# Reading an antibody interface on Haloquadratum ribonuclease H

The starting design is an antibody Fv whose heavy and light variable domains sit along a helix and neighbouring loops of type 1 ribonuclease H from Haloquadratum. All structures and binding outcomes here are computed, and none has been tested by experiment.

Target sequence: MSTDNNRLILTADGAASNNQSQTDRKAGIGYVISSAGTKITEQSQFLGQGELYTNNFAEYRAVIQGLEWIRQDYDLSSVSVDIHTDSQLLINQVRGEYSTNEPHLVEQRNTLQDLVSECDECQFKHVSESDENLVGRADTLASEATQQ

Starting design: VH: QVQLTESGPGLVAPSQSLSITCTVSGFSSTNFVVHWVRQPPGKGLEWLVVIQFYGNTYYNSALKSRLSISKDNSKSQVFLKMNSLQTDDTAMYYCARYWVMSYWGQGTTLTVSS VL: DIELTQSPATLSVTPGDSVSLSCRASQSVYSLLHWYQQKSHESPRLLIKYATTLASGIPSRFSGSGSGTDFTLSINSVETEDFGMYFCQQGYSEVGTFGGGTKLEIK

Predicted structure:
Amino acid sequence: MSTDNNRLILTADGAASNNQSQTDRKAGIGYVISSAGTKITEQSQFLGQGELYTNNFAEYRAVIQGLEWIRQDYDLSSVSVDIHTDSQLLINQVRGEYSTNEPHLVEQRNTLQDLVSECDECQFKHVSESDENLVGRADTLASEATQQ
Amino acid sequence: QVQLTESGPGLVAPSQSLSITCTVSGFSSTNFVVHWVRQPPGKGLEWLVVIQFYGNTYYNSALKSRLSISKDNSKSQVFLKMNSLQTDDTAMYYCARYWVMSYWGQGTTLTVSS
Amino acid sequence: DIELTQSPATLSVTPGDSVSLSCRASQSVYSLLHWYQQKSHESPRLLIKYATTLASGIPSRFSGSGSGTDFTLSINSVETEDFGMYFCQQGYSEVGTFGGGTKLEIK
Repeated sequence: MSTDNNRLILTADGAASNNQSQTDRKAGIGYVISSAGTKITEQSQFLGQGELYTNNFAEYRAVIQGLEWIRQDYDLSSVSVDIHTDSQLLINQVRGEYSTNEPHLVEQRNTLQDLVSECDECQFKHVSESDENLVGRADTLASEATQQ
Repeated sequence: QVQLTESGPGLVAPSQSLSITCTVSGFSSTNFVVHWVRQPPGKGLEWLVVIQFYGNTYYNSALKSRLSISKDNSKSQVFLKMNSLQTDDTAMYYCARYWVMSYWGQGTTLTVSS
Repeated sequence: DIELTQSPATLSVTPGDSVSLSCRASQSVYSLLHWYQQKSHESPRLLIKYATTLASGIPSRFSGSGSGTDFTLSINSVETEDFGMYFCQQGYSEVGTFGGGTKLEIK
């Protein structure tokens, strides 16, 4: 059968507020899922408030929750997913090029690696807002989520 | 459906080398995290080694001088090699998939005896 | 490598009892602690991941708690199928250490 219908792009971004206190920091995520140039869905979600809700944590959560959304409606073993993120740290940690020393990031990296391994094919691409309109949209969704 | 199958020589003499294969089936992906874990008769589980899906490897520090792990993505296979076998290397050898080992093979028995 | 100490080594109970199994780490593993069950002549089975999250298909009578260095696996109303070995395993370091195990056996 045609495999062209099972190629998805997940564009994901996390955001955290720069409050005076780490205990007041708020994190949110945004992601857009598209196929063949057509948007399938976009999501915006507040993650939480506190010391653990850093920008790096939010970056991981955005990708993970995007993949989990796809898994609800798709068989991951039958789809190809291109993951677009502006987090070079996430990409390097997932690939094993950087150590992951923060415990809650270790959990997220391991979770993400396991999800990626369920996909028929899954690739990470570093993108900047100037390179991709959907990156700008994911950023807006994430930033707006922090403003609950 | 993901399946893991271990295969190995069964019986090996002391001082020889071991090669055990884990075949990962049910997925078309070649990117997988695989652990090797062994269990001597009547004893607990001993973690040996992991290979990450990008090829990074981490070893049990007590055994690392005798262990190596590699994979062949085209065959969806992971290989455990162990040198200088002793009788106390007799165990059931399992491969398991994912960082959190949610899928396990049935295991293959290795007996090290003269 | 991080050492995990499980206690007790053996726990003898009657079906219907509720029990708790302990796992103590030599250093903080935060919440990166997993529990496995192994019945006689079977491969291990994942029960609890990340200290508290029930694995797919595991009955709700199983639960996990703890963080840092002290972790507990609890079984509410033990059933005859629950007898066997229980192992904790840490996933904080890339070297994935197992505890020595607790045998749950019928009294």

Numbering runs sequentially along each chain rather than following an antibody scheme. Binder residues are labelled heavy or light, and all others belong to the target.

The light chain covers one end of the helix, with light Tyr30, Leu32 and Tyr92 around Pro103 and light Tyr50 against Glu107. CDR-H3 takes the middle, where heavy Trp99 lies on Asn110 and Gln113 and heavy Tyr98 on Asp114 and Glu118. CDR-H1 reaches Asp120, and CDR-H2 meets the stretch from Val94 to Gly96.

Each mutant is built from and compared with the reference, meaning the best design so far.

## The light chain and CDR-H3 along the helix

Problem: Does heavy Y98L + light Y50P + light Y92P confer improved predicted recognition of the target?

Solution: No, predicted recognition worsens sharply. The original tyrosines rest on Asp114 and Glu118, Glu107, and Pro103 respectively, while the mutant cannot be placed reliably. Losing aromatic surface and constraining loops with proline could both hurt, but the swaps cannot be judged separately.

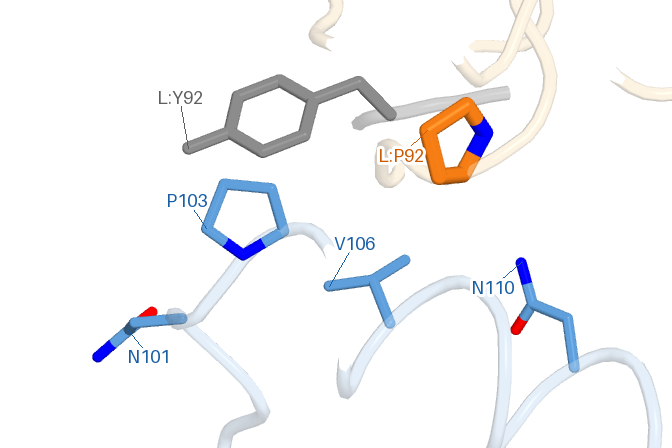
Light Y92P, overlaid on the earlier design's pose near Asn101, Pro103, Val106 and Asn110, with the old side chain gray, the new one orange and target residues blue. Each close-up shows one of several predicted models, with close polar atoms joined by dashes; some don't hold up in repeat predictions, and the text doesn't count them.

Problem: Is modelled binding worse or better with light Y30Q?

Solution: Much worse. Light Tyr30 lies against Pro103, and with glutamine no dependable pose emerges. Aromatic rings stack well on proline, and a flexible polar amide is probably a poor substitute.

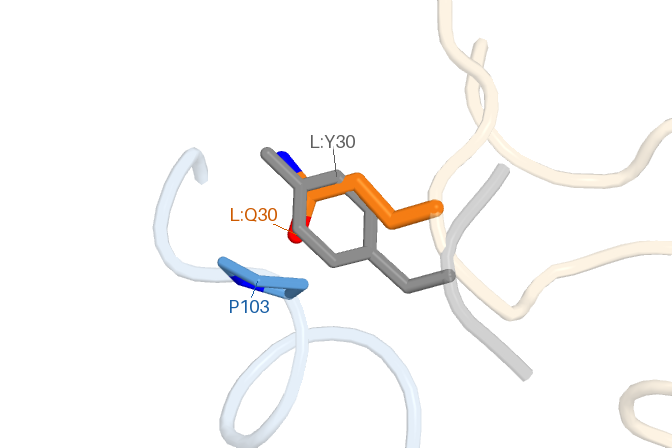
Light Y30Q beside target Pro103.

Problem: Does heavy S29N + heavy Y98I + light L32F reduce the binder's expected affinity?

Solution: Yes, expected affinity drops steeply, and the pose becomes uncertain. In the reference, heavy Ser29 only grazes the target, heavy Tyr98 covers Asp114 and Glu118, and light Leu32 nestles against Pro103, Val106 and Glu107. Phenylalanine might crowd that spot, but any of the swaps could be responsible.

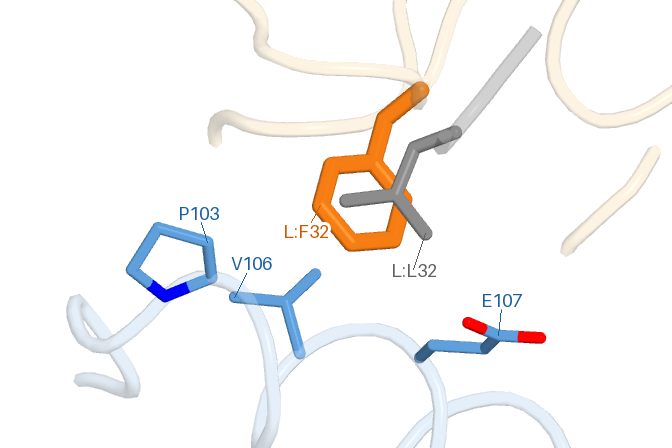
Light L32F with target Pro103, Val106 and Glu107.

Problem: Does heavy Y98K improve predicted recognition?

Solution: No, predicted recognition worsens. Lysine keeps the tyrosine's contact with Asp114 and forms a salt bridge with Glu118, while light Glu94 loses its bridge to Arg109. A positive charge looks natural beside these acids, but an exposed ion pair competes with water and may be worth less than a ring's packing.

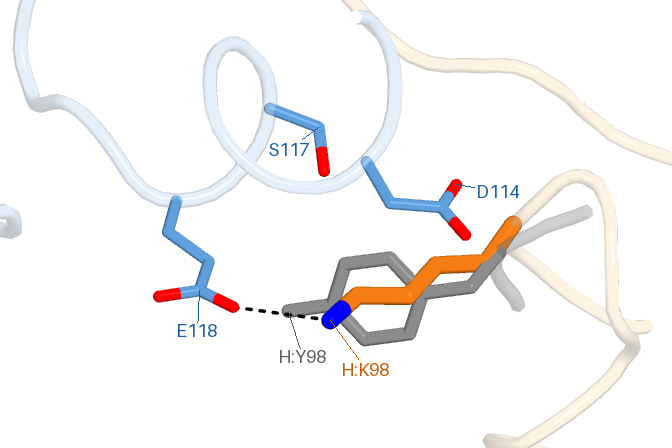
Heavy Y98K near target Asp114, Ser117 and Glu118.

## CDR-H1 and CDR-H2 around Gln113

Problem: Is computed binding worse or better with heavy Q52Y?

Solution: Worse. The glutamine only brushes Gly96 and Gln113, whereas tyrosine packs against both, along with Val94 and Arg95. Nearby heavy residues gain hydrogen bonds to the target backbone, though heavy Tyr54 loses Val94. The contacts do not readily explain the decline.

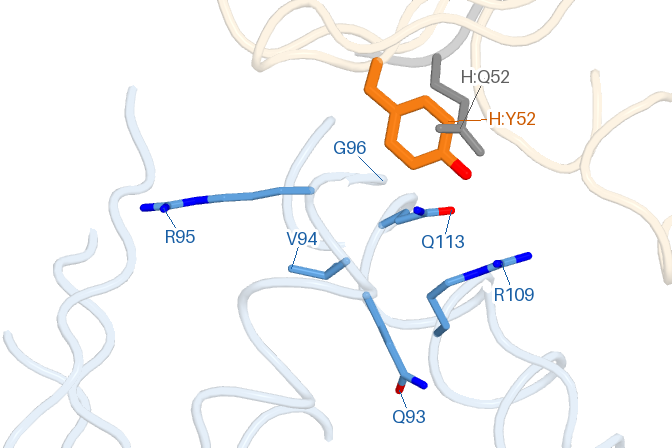
Heavy Q52Y among target Val94, Arg95, Gly96 and Gln113.

Problem: Does heavy V33I reduce predicted affinity?

Solution: No, it raises predicted affinity greatly, and this mutant becomes the reference. Valine has no consistent contact, but isoleucine, one carbon larger, reaches Gln113 and Ser117. It probably fills a gap against the helix while keeping valine's branched shape. Heavy Ser29 also gains a hydrogen bond to the Asp120 backbone, and the gain comes despite losing the salt bridge from light Glu94 to Arg109.

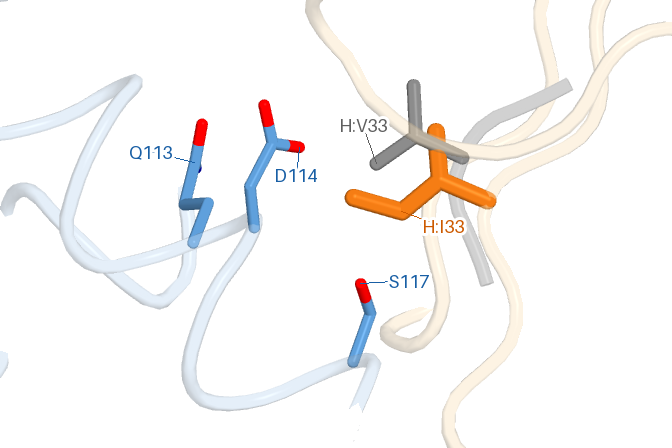
Heavy V33I facing target Gln113, Asp114 and Ser117.

Problem: Does heavy N56S confer improved recognition in the model?

Solution: No; modelled recognition is about the same, so the reference stays. In this reference the asparagine merely skims Arg95 and Gly96. Serine hydrogen-bonds to the Arg95 backbone, but may simply be replacing a bond that water supplied.

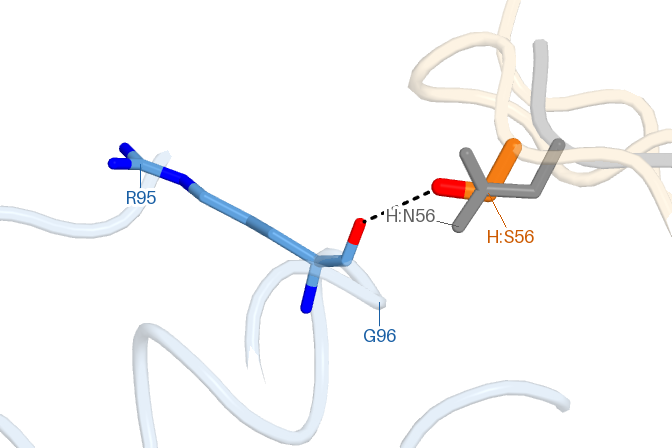
Heavy N56S next to target Arg95 and Gly96.

## The light chain opposite Glu107

Problem: Is predicted binding worse or better with heavy S28R + light Y50M + light G91Q?

Solution: Worse. Heavy Arg28, like the serine before it, makes only glancing contact near Asp120, and light Gln91 adds little over glycine near Asn110. Light Met50 still rests on Glu107, and light Glu94 regains Arg109. Methionine may pack less well than tyrosine's flat ring, although this combination cannot establish that.

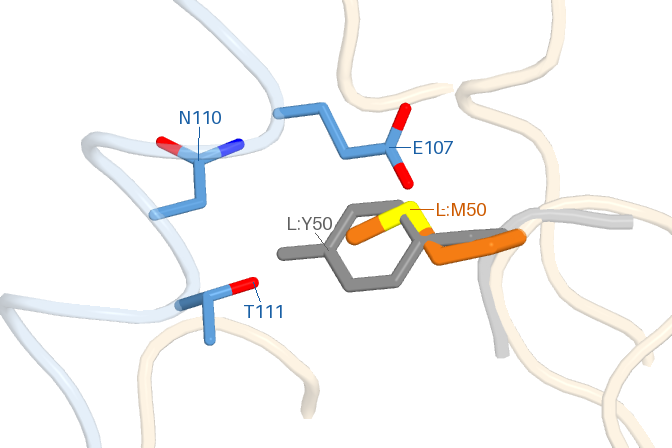
Light Y50M with target Glu107, Asn110 and Thr111.

Problem: Does light Y50D reduce expected affinity?

Solution: Yes, it reduces expected affinity severely. Aspartate still touches Glu107, but puts a negative charge where a neutral ring lay. Repulsion between the carboxylates is the likely cause, perhaps compounded by the smaller packing surface.

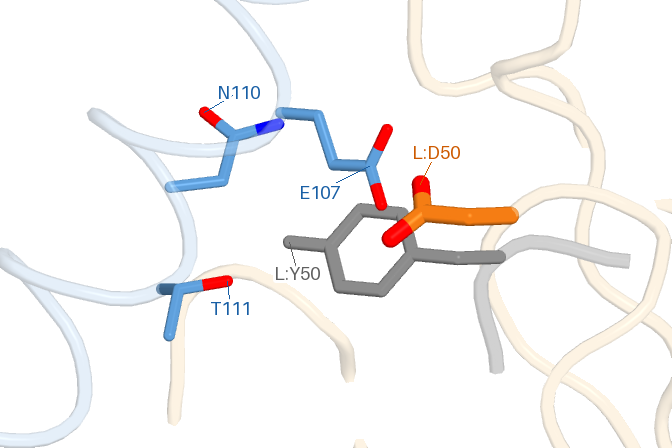
Light Y50D with target Glu107, Asn110 and Thr111.

## The heavy chain from Asp114 to Asp120

Problem: Does heavy F27Y confer improved predicted recognition?

Solution: No; predicted recognition is essentially unaffected, and the swap is not kept. Phenylalanine packs against Ser77, Glu118 and Cys119, while tyrosine only grazes Ser117, Glu118 and Asp120. That looser contact costs so little suggests this edge is forgiving.

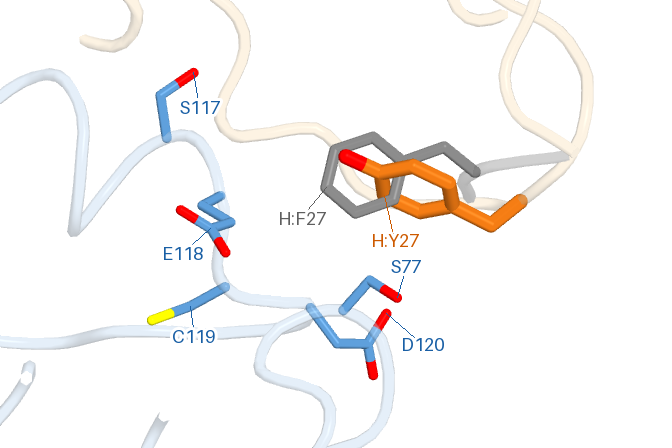
Heavy F27Y near target Ser77, Glu118, Cys119 and Asp120.

Problem: Is modelled binding worse or better with heavy S29G?

Solution: Better, and the mutant becomes the reference, carrying heavy V33I with it. Serine touches Asp120 and hydrogen-bonds to its backbone, whereas glycine bonds to Asp120 through its own backbone. Glycine's small size and conformational freedom may let the loop settle more comfortably here.

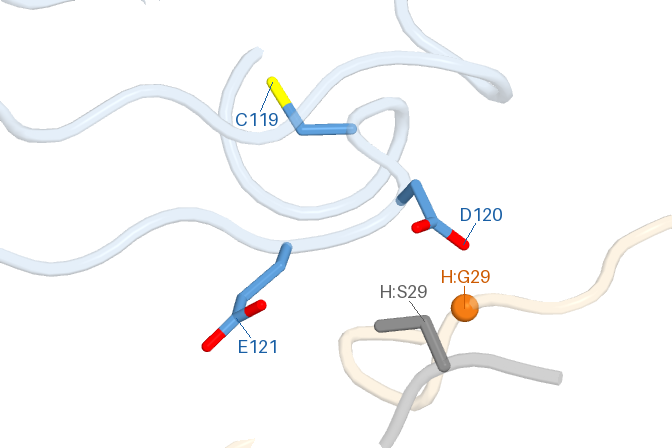
Heavy S29G beside target Cys119, Asp120 and Glu121.

Problem: Does heavy R97M reduce computed affinity?

Solution: Yes, computed affinity falls. Arginine donates a hydrogen bond to the Ser117 backbone, which methionine's side chain cannot do, and only faint contact remains. The positive charge may also suit this acidic region. A new bond from heavy Asn31 to Ser117 and the return of light Glu94's salt bridge do not compensate.

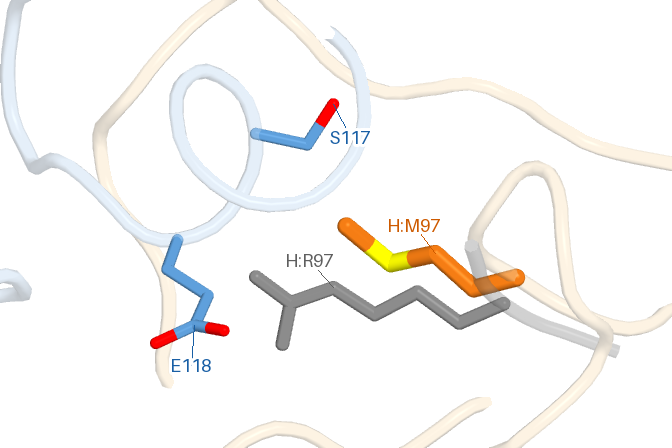
Heavy R97M near target Ser117 and Glu118.

Problem: Does heavy Y98G improve predicted recognition?

Solution: No, predicted recognition worsens. Tyrosine lies against Asp114, which glycine scarcely reaches, and heavy Phe27 loses its packing too. Hydrogen bonds appear elsewhere without rescuing the design. Together with the lysine result, this suggests that the ring's broad surface matters.

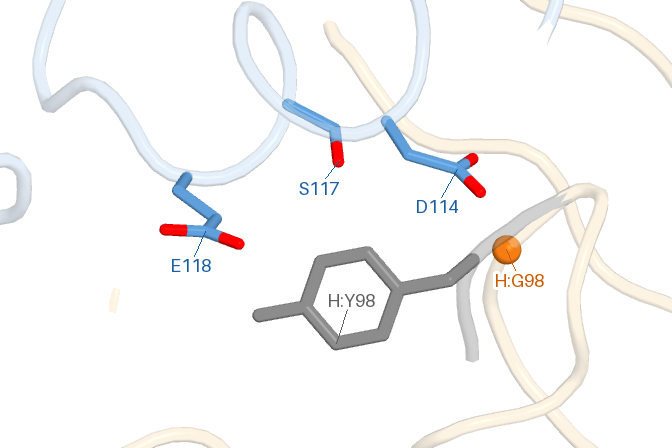
Heavy Y98G near target Asp114, Ser117 and Glu118.

## The loops at Pro103 and Gly96

Problem: Is expected binding worse or better with light Y30L?

Solution: Worse. Leucine keeps the contact with Pro103, so the contacts alone do not explain the loss. Given the glutamine result, a reasonable inference is that a nonpolar group partly serves, but a flat aromatic face fits proline better.

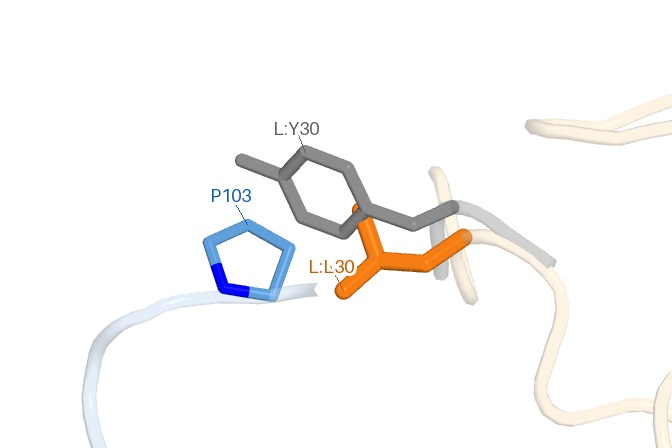
Light Y30L beside target Pro103.

Problem: Does heavy Q52W + heavy N56A + heavy Y58F reduce predicted affinity?

Solution: No, it raises predicted affinity, making this mutant the reference. Heavy Trp52 gives up glutamine's hydrogen bond to Gln113 and spreads across Val94, Arg95, Gly96, Arg109 and Gln113. Heavy Ala56 sits closer against Gly96 than asparagine did, and heavy Phe58 just reaches it where tyrosine had no steady contact.

Around them, heavy Phe53 gains Val94, heavy Tyr54 hydrogen-bonds to Arg95 and light Glu94 regains Arg109, while heavy Phe27 and Ile33 shed some packing. Tryptophan's coverage is tempting to credit, but tyrosine there also added contacts and fared worse. The trimmed neighbours may make room for the ring, so the gain belongs to the combination.

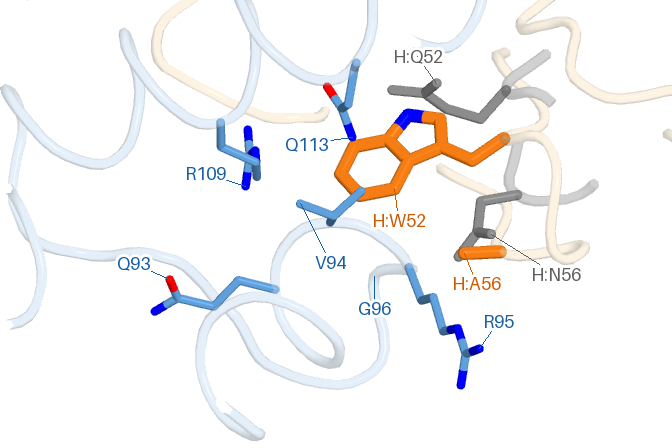
Heavy Q52W + N56A among target Val94, Arg95, Gly96, Arg109 and Gln113.

## The whole interface

The best design carries heavy S29G + V33I + Q52W + N56A + Y58F, with the light chain unchanged. Its interface is modelled with confidence, and its predicted binding is far better than the starting design's.

Final design: VH: QVQLTESGPGLVAPSQSLSITCTVSGFSGTNFIVHWVRQPPGKGLEWLVVIWFYGATFYNSALKSRLSISKDNSKSQVFLKMNSLQTDDTAMYYCARYWVMSYWGQGTTLTVSS VL: DIELTQSPATLSVTPGDSVSLSCRASQSVYSLLHWYQQKSHESPRLLIKYATTLASGIPSRFSGSGSGTDFTLSINSVETEDFGMYFCQQGYSEVGTFGGGTKLEIK

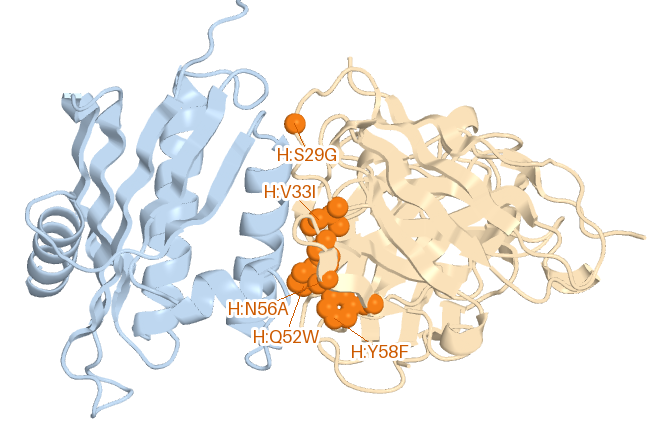
The final complex, with the target pale blue, the binder pale orange and side chains that differ from the start shown as orange spheres.

## What this target wants

The predictions favor close packing along the helix, with aromatic rings at light Tyr30 on Pro103, light Tyr50 on Glu107 and heavy Tyr98 on Asp114. They also favor isoleucine over valine at heavy 33, facing Gln113, and a hydrogen-bond donor, heavy Arg97, at the Ser117 backbone. Heavy Trp99 and light Leu32 stay on the helix in the best design, though neither is tested alone.

At the edges, the predictions favor glycine at heavy 29 beside Asp120, and the combination of heavy Trp52, Ala56 and Phe58 over the Gly96 region. Heavy 27 and 56 each tolerate a conservative swap.

They argue against a negative charge opposite Glu107, against stripping the rings from the helix-facing tyrosines, and against tyrosine alone at heavy 52. Extra polar contacts are an unreliable guide: the salt bridge from light Glu94 to Arg109 comes and goes in better and worse mutants alike.